Interviewer: The target is an OmpR/PhoB-type domain-containing protein from Chloroflexota: MTKVNAENALSLNHDLFQIQFKGKPLDLTPREYDLLAVLIQETQRVVGRAELLRRVWGDGKALVRVVDTYICRLRAKLQDAGHPGISVARKRGYRLIATKDEP

The starting design is a 94-residue minibinder: RLRRELAEAIDGLDLSPALKREYRDLLFGYGEGLREIFGDDEEDVREFAEATAAVIAEDAGLPDDPAFLRRARRVVRLFERAVIDIGFDEFFAQ

Predicted structure:
């Protein structure tokens, strides 16, 4: 089973519910943190909207497209921090764009 | 013209100036990736607009407020019309 690893540029601290880019904390709401944390951990694959909804919102949220709204918010915050952002795989979902430190 | 009408509809909502800016940014300003996010279907566009209104309502502390939801319905309809009838790139270029 392949483990998901965060790069040094985007570090995730589960105990503090905090994500940093190059040592600087991102200003995230709890929902934004949860969504980005999933994407950081799943760098090896595209994550679908239904899976993101289940993992971040759980049961009971009817509108799967709230994922899309939050992706827009995260892309803006990542862009402001200088991160390349989140790519869209049409009809499949989302993936965090890798930083330059990939081998 | 639809762009101005949409902005006016957002400005008429009972939201803080900061939330009005965020709502405009979500609908107008995140444009280069929005076609990929929406998909090509009318239902996808409507669902995004409805979901965005729900997110803004929740942030404003108004998730079940009937007056807000009634006025937000106009924003949803204007956005849907603009994207479907005009085309997203052409709408934001005007």

Where do they meet?

Designer: Mostly along the target helix spanning Arg65 to Ala76, and at the nearby strand residue Val88. The binder's helices 2 and 3 cover that surface. Binder Glu22 and Asp59 form salt bridges with target Arg73, while binder Asp44 and Glu47 pair with target Arg65. Every structure and change in binding here is a prediction, not a measurement.

Interviewer: Each trial mutates the best binder so far, the template. Is the starting design a worse binder after Asp25Asn + Gly33Phe?

Designer: No, it is predicted to bind better, and becomes the template. In helix 2, Gly33 only grazes target Arg75, whereas phenylalanine lies against Ile71, Cys72, Arg75, Val88 and Tyr94. Filling that largely hydrophobic patch probably explains the gain, since position 25 has no lasting target contact either way. The improvement comes despite binder Ile37 losing its backbone hydrogen bond to target Arg49.

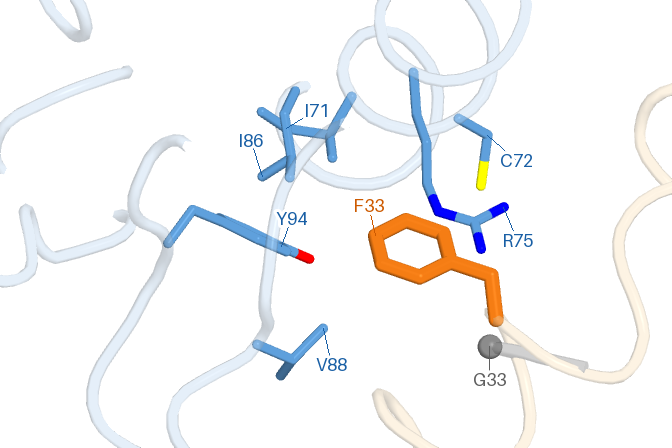
Gly33Phe, with the old residue gray, the new orange, and target residues including Ile71, Cys72, Arg75 and Val88 blue. Only one of the repeated predictions is pictured each time, with dashes for its possible hydrogen bonds; some don't hold up in repeat predictions, and the text doesn't count them.

Interviewer: Does the Phe33Val + Ile37Val + Glu47Trp variant bind less well than the template?

Designer: Yes, far less well in the prediction, with no reliable placement on the target. The valines shorten two side chains that meet target Val88 and Tyr94, and tryptophan cannot keep the salt bridge to Arg65. Any of these could contribute.

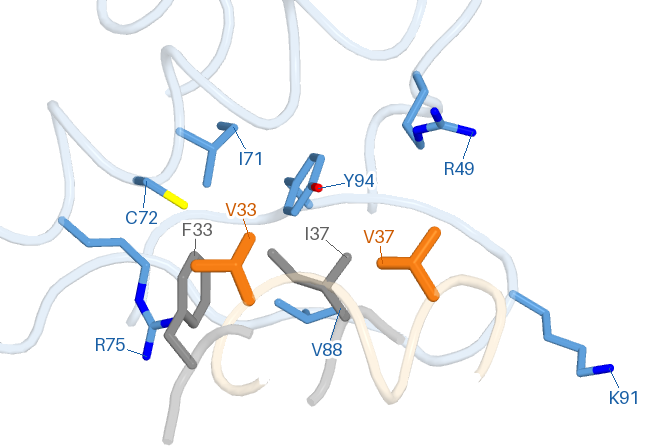
Phe33Val and Ile37Val with target Ile71, Cys72, Arg75, Val88 and Tyr94.

Interviewer: Would Glu22Asp + Asp44Ala + Phe48Tyr make binding weaker or stronger?

Designer: Stronger is the prediction, so all three carry forward. The shorter Asp22 keeps the salt bridge to target Arg73 but loses its packing there. In helix 3, Ala44 gives up a bridge to target Arg65, and Tyr48 stays against target Asp68 and Thr69 while leaving Cys72. Binder Phe33 also leaves target Tyr94. A hydroxyl may suit the polar surroundings of position 48, but these contacts don't explain the gain.

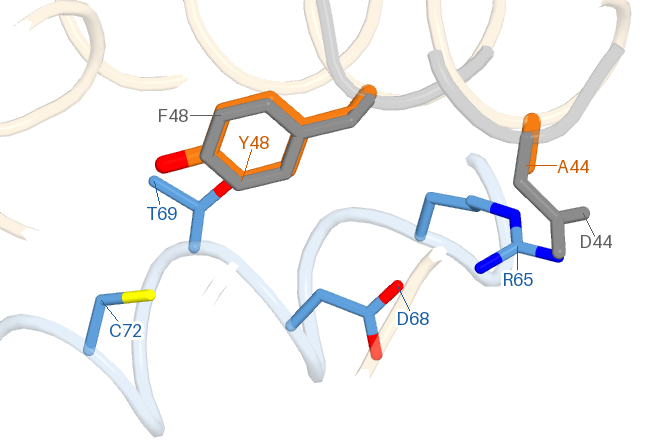
Phe48Tyr and Asp44Ala with target Arg65, Asp68, Thr69 and Cys72.

Interviewer: Quick check on Phe38Ile + Val55Leu: gain, loss, or wash?

Designer: A predicted loss, so the template stays. Position 38 makes no lasting target contact. Val55, in helix 3, rests on target Val66, Thr69 and Tyr70, and leucine trades Val66 for Arg73. Binder Thr52 loses its hydrogen bond and packing with target Thr69, and binder Leu34 leaves target Cys72. The longer side chain may disturb a close fit.

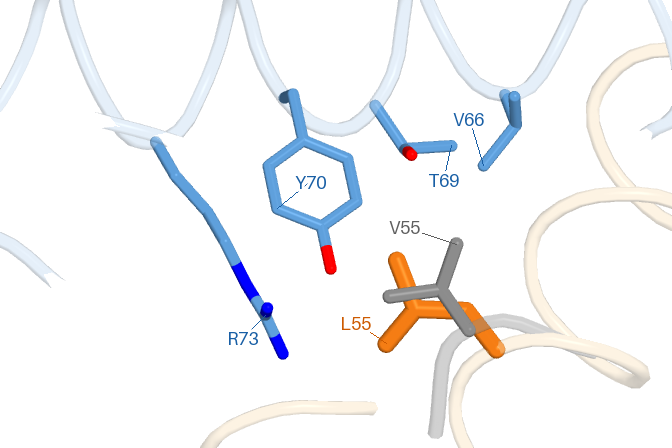
Val55Leu with target Val66, Thr69, Tyr70 and Arg73.

Interviewer: Give me a call on Arg1Ser + Glu36Leu + Val45Ala: keep, cut, or indifferent?

Designer: Keep; computed binding improves, and this becomes the template. Leu36, in helix 2, retains the contact with target Val88 and adds a backbone hydrogen bond to Arg90. Leucine is plausibly a better neighbour for valine than a charged glutamate is. Positions 1 and 45 don't steadily engage the target, though indirect effects remain possible.

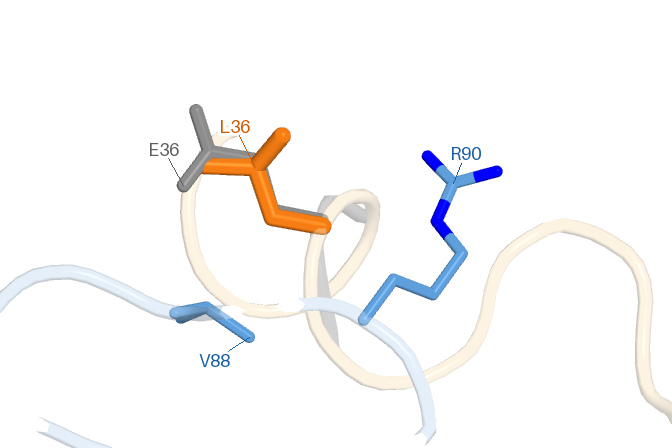
Glu36Leu with target Val88 and Arg90.

Interviewer: Is the binder worse after Tyr48His + Glu50Leu + Ala51Ile?

Designer: Yes, it is predicted to bind far worse, and its position becomes uncertain. In the template, helix 3's small Ala51 nestles against target Leu63, Arg65 and Val66, where isoleucine may not fit. Histidine also offers target Asp68 and Thr69 a smaller ring. Binder Glu50 only brushes target Leu63, making it a weaker suspect.

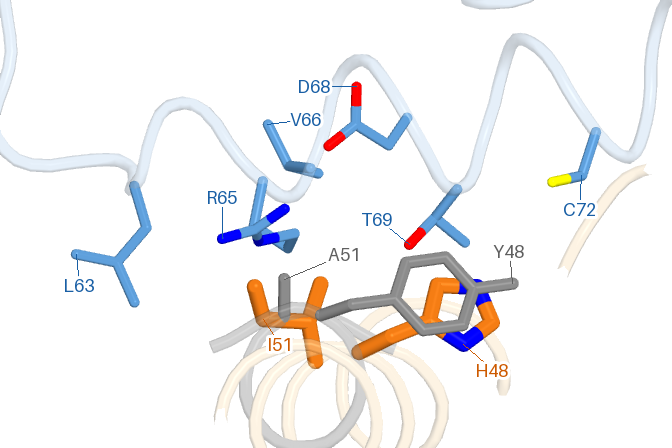
Ala51Ile and Tyr48His with target Leu63, Arg65, Val66, Asp68 and Thr69.

Interviewer: Does Phe33Gly + Tyr48Phe + Asp59Glu bind less well than the template?

Designer: Yes, far less well, as modelled. Yet several contacts appear: binder Phe48 reaches target Cys72, binder Leu26 meets target Arg73, and Glu59 adds a hydrogen bond to target Tyr70 while keeping its salt bridge. Gly33, however, leaves only a glancing touch on target Arg75. I infer that those additions cannot repay emptying the patch the ring fills.

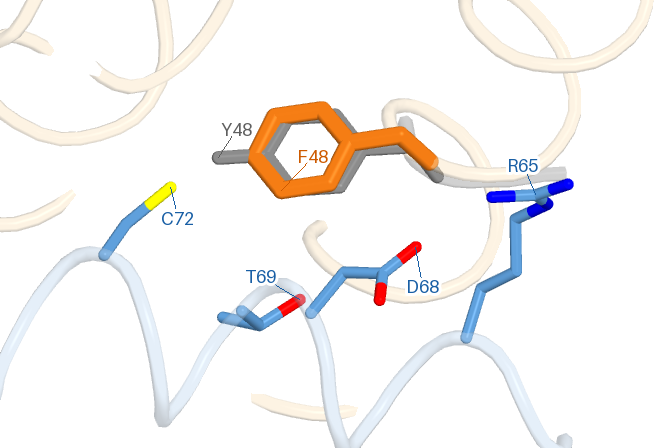
Tyr48Phe with target Arg65, Asp68, Thr69 and Cys72.

Interviewer: Would Tyr30Leu + Leu36Phe + Thr52Phe bind more weakly or more strongly?

Designer: Much more weakly, by prediction, with no dependable bound arrangement. Phenylalanine at 52 removes the hydroxyl suited to hydrogen bonding with target Thr69 and puts bulk in the middle of the interface. Meanwhile, position 30 loses the ring covering target Cys72 and Ala76, and position 36 grows beside target Val88. The effects can't be separated.

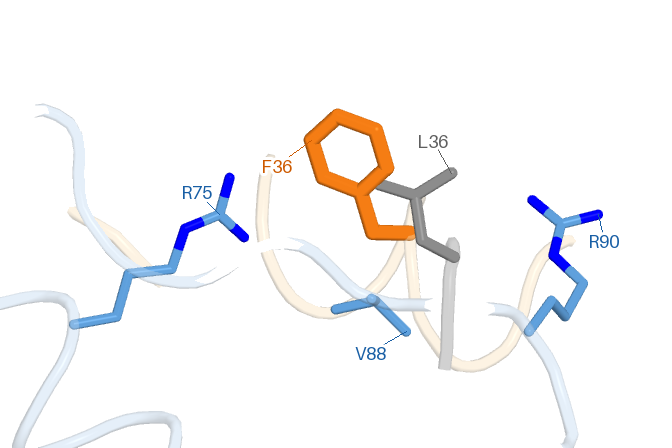
Leu36Phe with target Arg75, Val88 and Arg90.

Interviewer: Tyr30Trp + Tyr48Glu + Val55Glu: gain, loss, or wash?

Designer: A large predicted loss, and the complex is too uncertain to read. Judging from the template, Glu48 would face the like charge of target Asp68, and Glu55 would bury a carboxylate against target Val66 and Tyr70. Tryptophan may also be too large at 30.

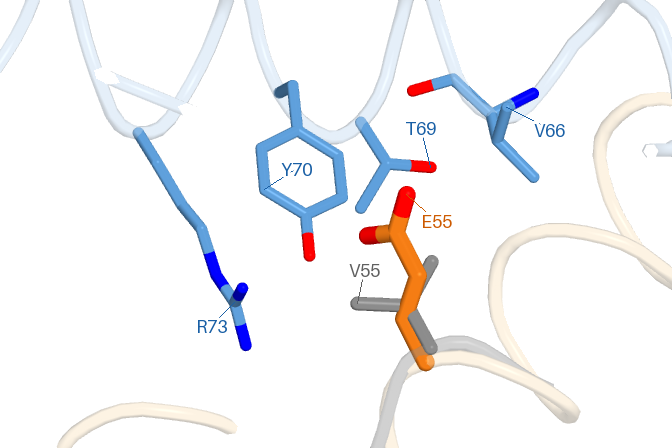
Val55Glu laid onto the template's pose, with target Val66, Thr69, Tyr70 and Arg73.

Interviewer: Your call on Phe33Leu + Ala44Met + Tyr48Phe: keep, cut, or indifferent?

Designer: Cut; expected binding worsens sharply, and no clear binding mode emerges. Leucine is hydrophobic, but may not span target Ile71, Cys72, Arg75 and Val88 as a flat ring does. The trial also adds bulk near target Arg65 and removes the hydroxyl at binder position 48, so leucine can't take all the blame.

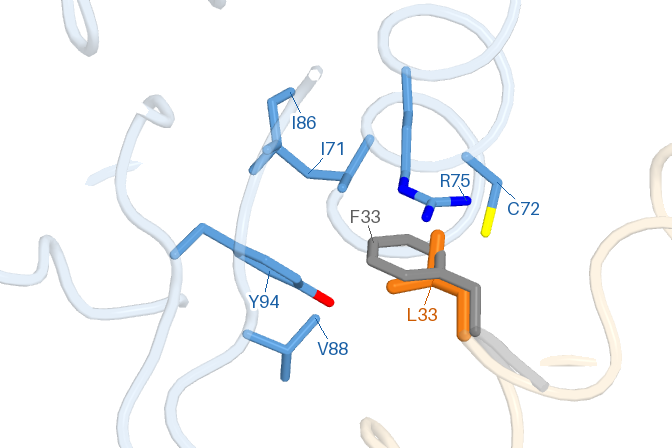
Phe33Leu with target Ile71, Cys72, Arg75 and Val88.

Interviewer: Is it a worse binder after Asp22Tyr + Phe33Ile + Ala44Asp?

Designer: Yes, far worse in the prediction, without a trustworthy fit. Tyrosine removes the charge that pairs with target Arg73, and branched isoleucine replaces the ring at 33. Asp44 restores an acid that bridges to target Arg65 in the starting design, but that apparently doesn't compensate.

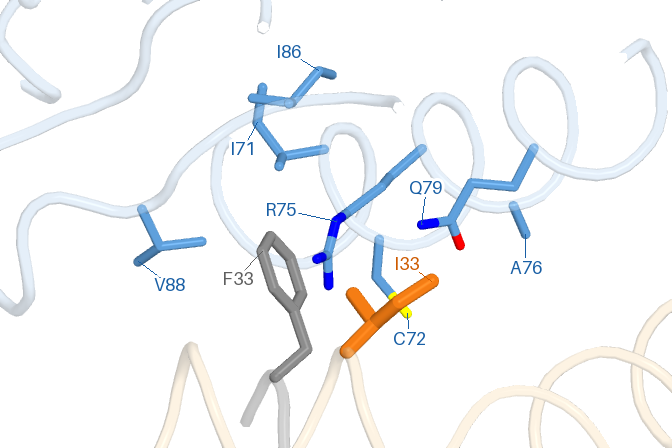
Phe33Ile with target Ile71, Cys72, Arg75, Ala76 and Val88.

Interviewer: Does the Tyr30Phe + Glu50Asp variant bind less well?

Designer: Yes, predicted binding is far poorer, and the binder has no settled placement. Both mutations are conservative: one removes a hydroxyl from the ring against target Cys72 and Ala76, and the other shortens an acid that hardly reaches target Leu63. The hydroxyl may matter, or aspartate may weaken helix 3, since it favors helices less than glutamate does. The template's contacts don't explain so large a drop.

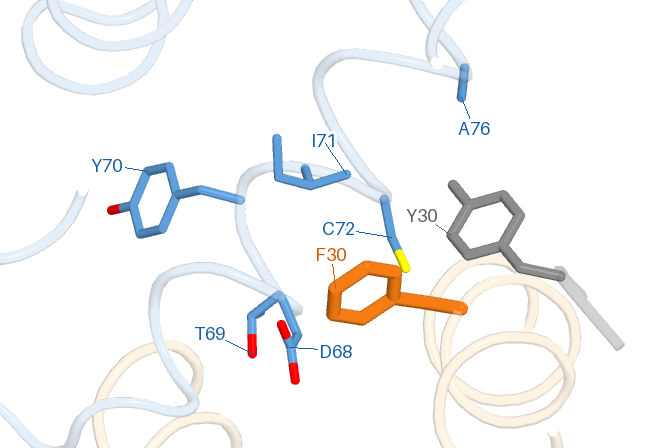
Tyr30Phe laid onto the template's pose, with target residues including Cys72 and Ala76.

Interviewer: Would binding be weaker or stronger with Glu47Gln + Val55Tyr?

Designer: Much weaker, as computed. Neutral Gln47 still lies against target Arg65 but cannot form the salt bridge. Tyr55, like leucine earlier, exchanges target Val66 for Arg73, and here binder Asp59 loses its bridge to that arginine. Losing charge pairs at both ends of helix 3's contact surface is a plausible cause.

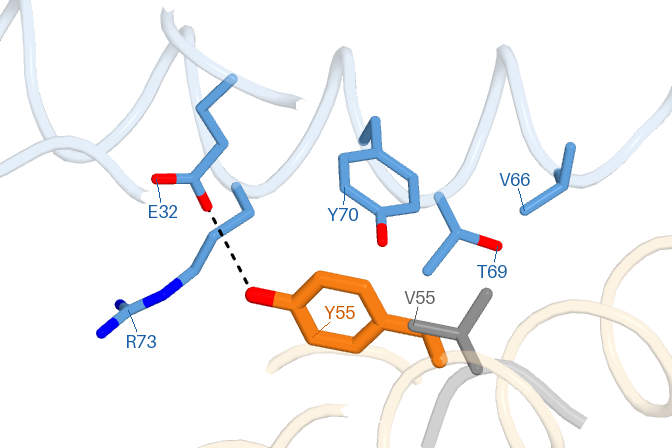
Val55Tyr with target Val66, Thr69, Tyr70 and Arg73.

Interviewer: Quick check on Ala44Ile + Ala51Pro: gain, loss, or wash?

Designer: A large loss in modelled binding, with no convincing docked structure. Proline lacks the backbone hydrogen a helix needs, so it probably distorts helix 3 just where it meets target Leu63, Arg65 and Val66. Isoleucine at 44 adds bulk near that same arginine.

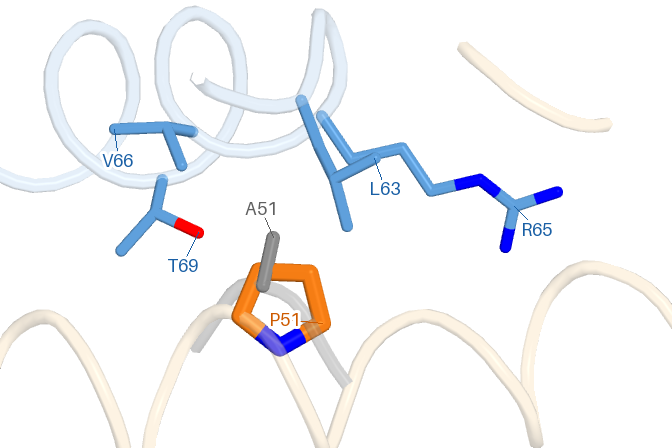
Ala51Pro with target Leu63, Arg65, Val66 and Thr69.

Interviewer: Keep, cut, or indifferent on Glu50Met + Ala51Leu + Asp59Val?

Designer: Cut; predicted binding falls steeply, and the new contacts are unreliable. Leucine may crowd the space that Ala51 occupies, while valine at 59 cannot form a salt bridge with target Arg73. Methionine removes another acid, at the interface's edge.

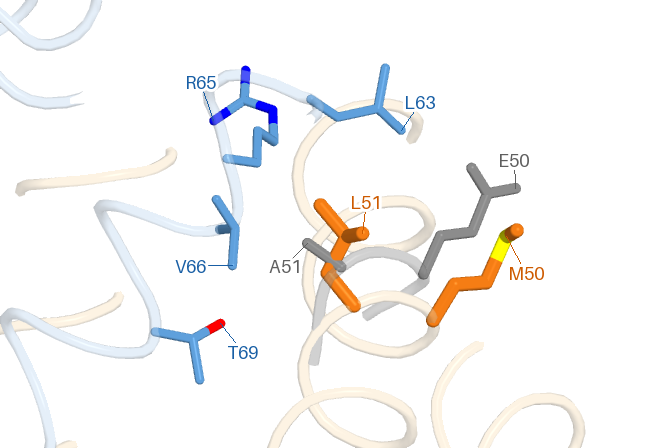
Ala51Leu and Glu50Met with target Leu63, Arg65, Val66 and Thr69.

Interviewer: Is the binder worse than the template after Phe33Gln + Leu36Trp + Ala51Ile?

Designer: Yes, it is expected to bind far worse, and where it sits is unresolved. Glutamine brings a polar amide to a largely hydrophobic patch, tryptophan adds bulk beside target Val88, and isoleucine again enlarges position 51. Each could hurt.

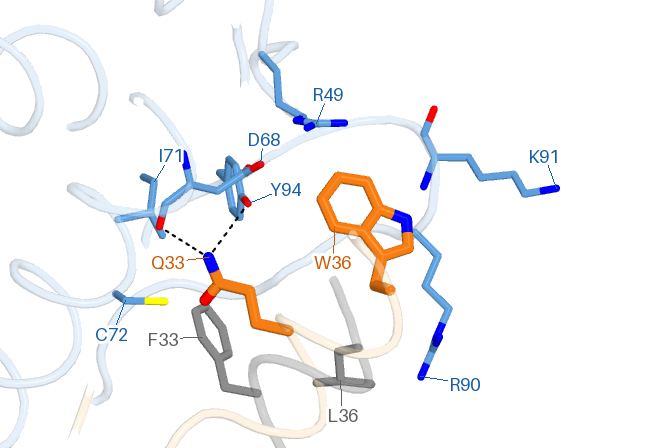
Phe33Gln and Leu36Trp with target Ile71, Cys72, Arg90 and Tyr94.

Interviewer: Which design comes out best overall?

Designer: The one carrying Arg1Ser + Glu22Asp + Asp25Asn + Gly33Phe + Glu36Leu + Asp44Ala + Val45Ala + Phe48Tyr. It is predicted to bind far better than the start, with a confidently modelled interface. Its sequence is: SLRRELAEAIDGLDLSPALKRDYRNLLFGYGEFLRLIFGDDEEAAREYAEATAAVIAEDAGLPDDPAFLRRARRVVRLFERAVIDIGFDEFFAQ

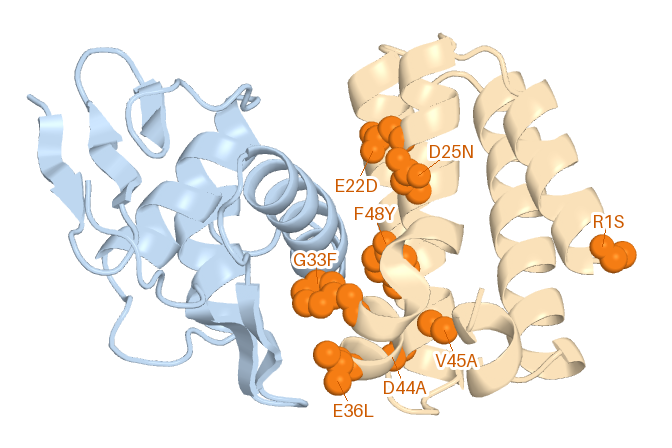
The final complex, with the target pale blue, the binder pale orange, and side chains that differ from the start as orange spheres.

Interviewer: What does this target want from a binder?

Designer: The mutations come in groups, so single-position preferences are inferences. On binder helix 2, the predictions favor phenylalanine at 33 against target Ile71, Cys72, Arg75 and Val88. Around it, binder Tyr30 covers target Cys72 and Ala76, and aliphatic side chains at binder positions 36 and 37 meet target Val88.

On helix 3, they favor tyrosine at 48 beside target Asp68, a small alanine at 51, threonine at 52 to hydrogen bond with target Thr69, and a compact valine at 55. Binder acids flank this core: Asp22 and Asp59 for target Arg73, and Glu47 for target Arg65. The acid at 44 appears dispensable.

The predictions disfavor variants that replace Phe33 or Tyr30, enlarge positions 51, 52 or 55, put proline or buried charge in helix 3, or remove those flanking acids.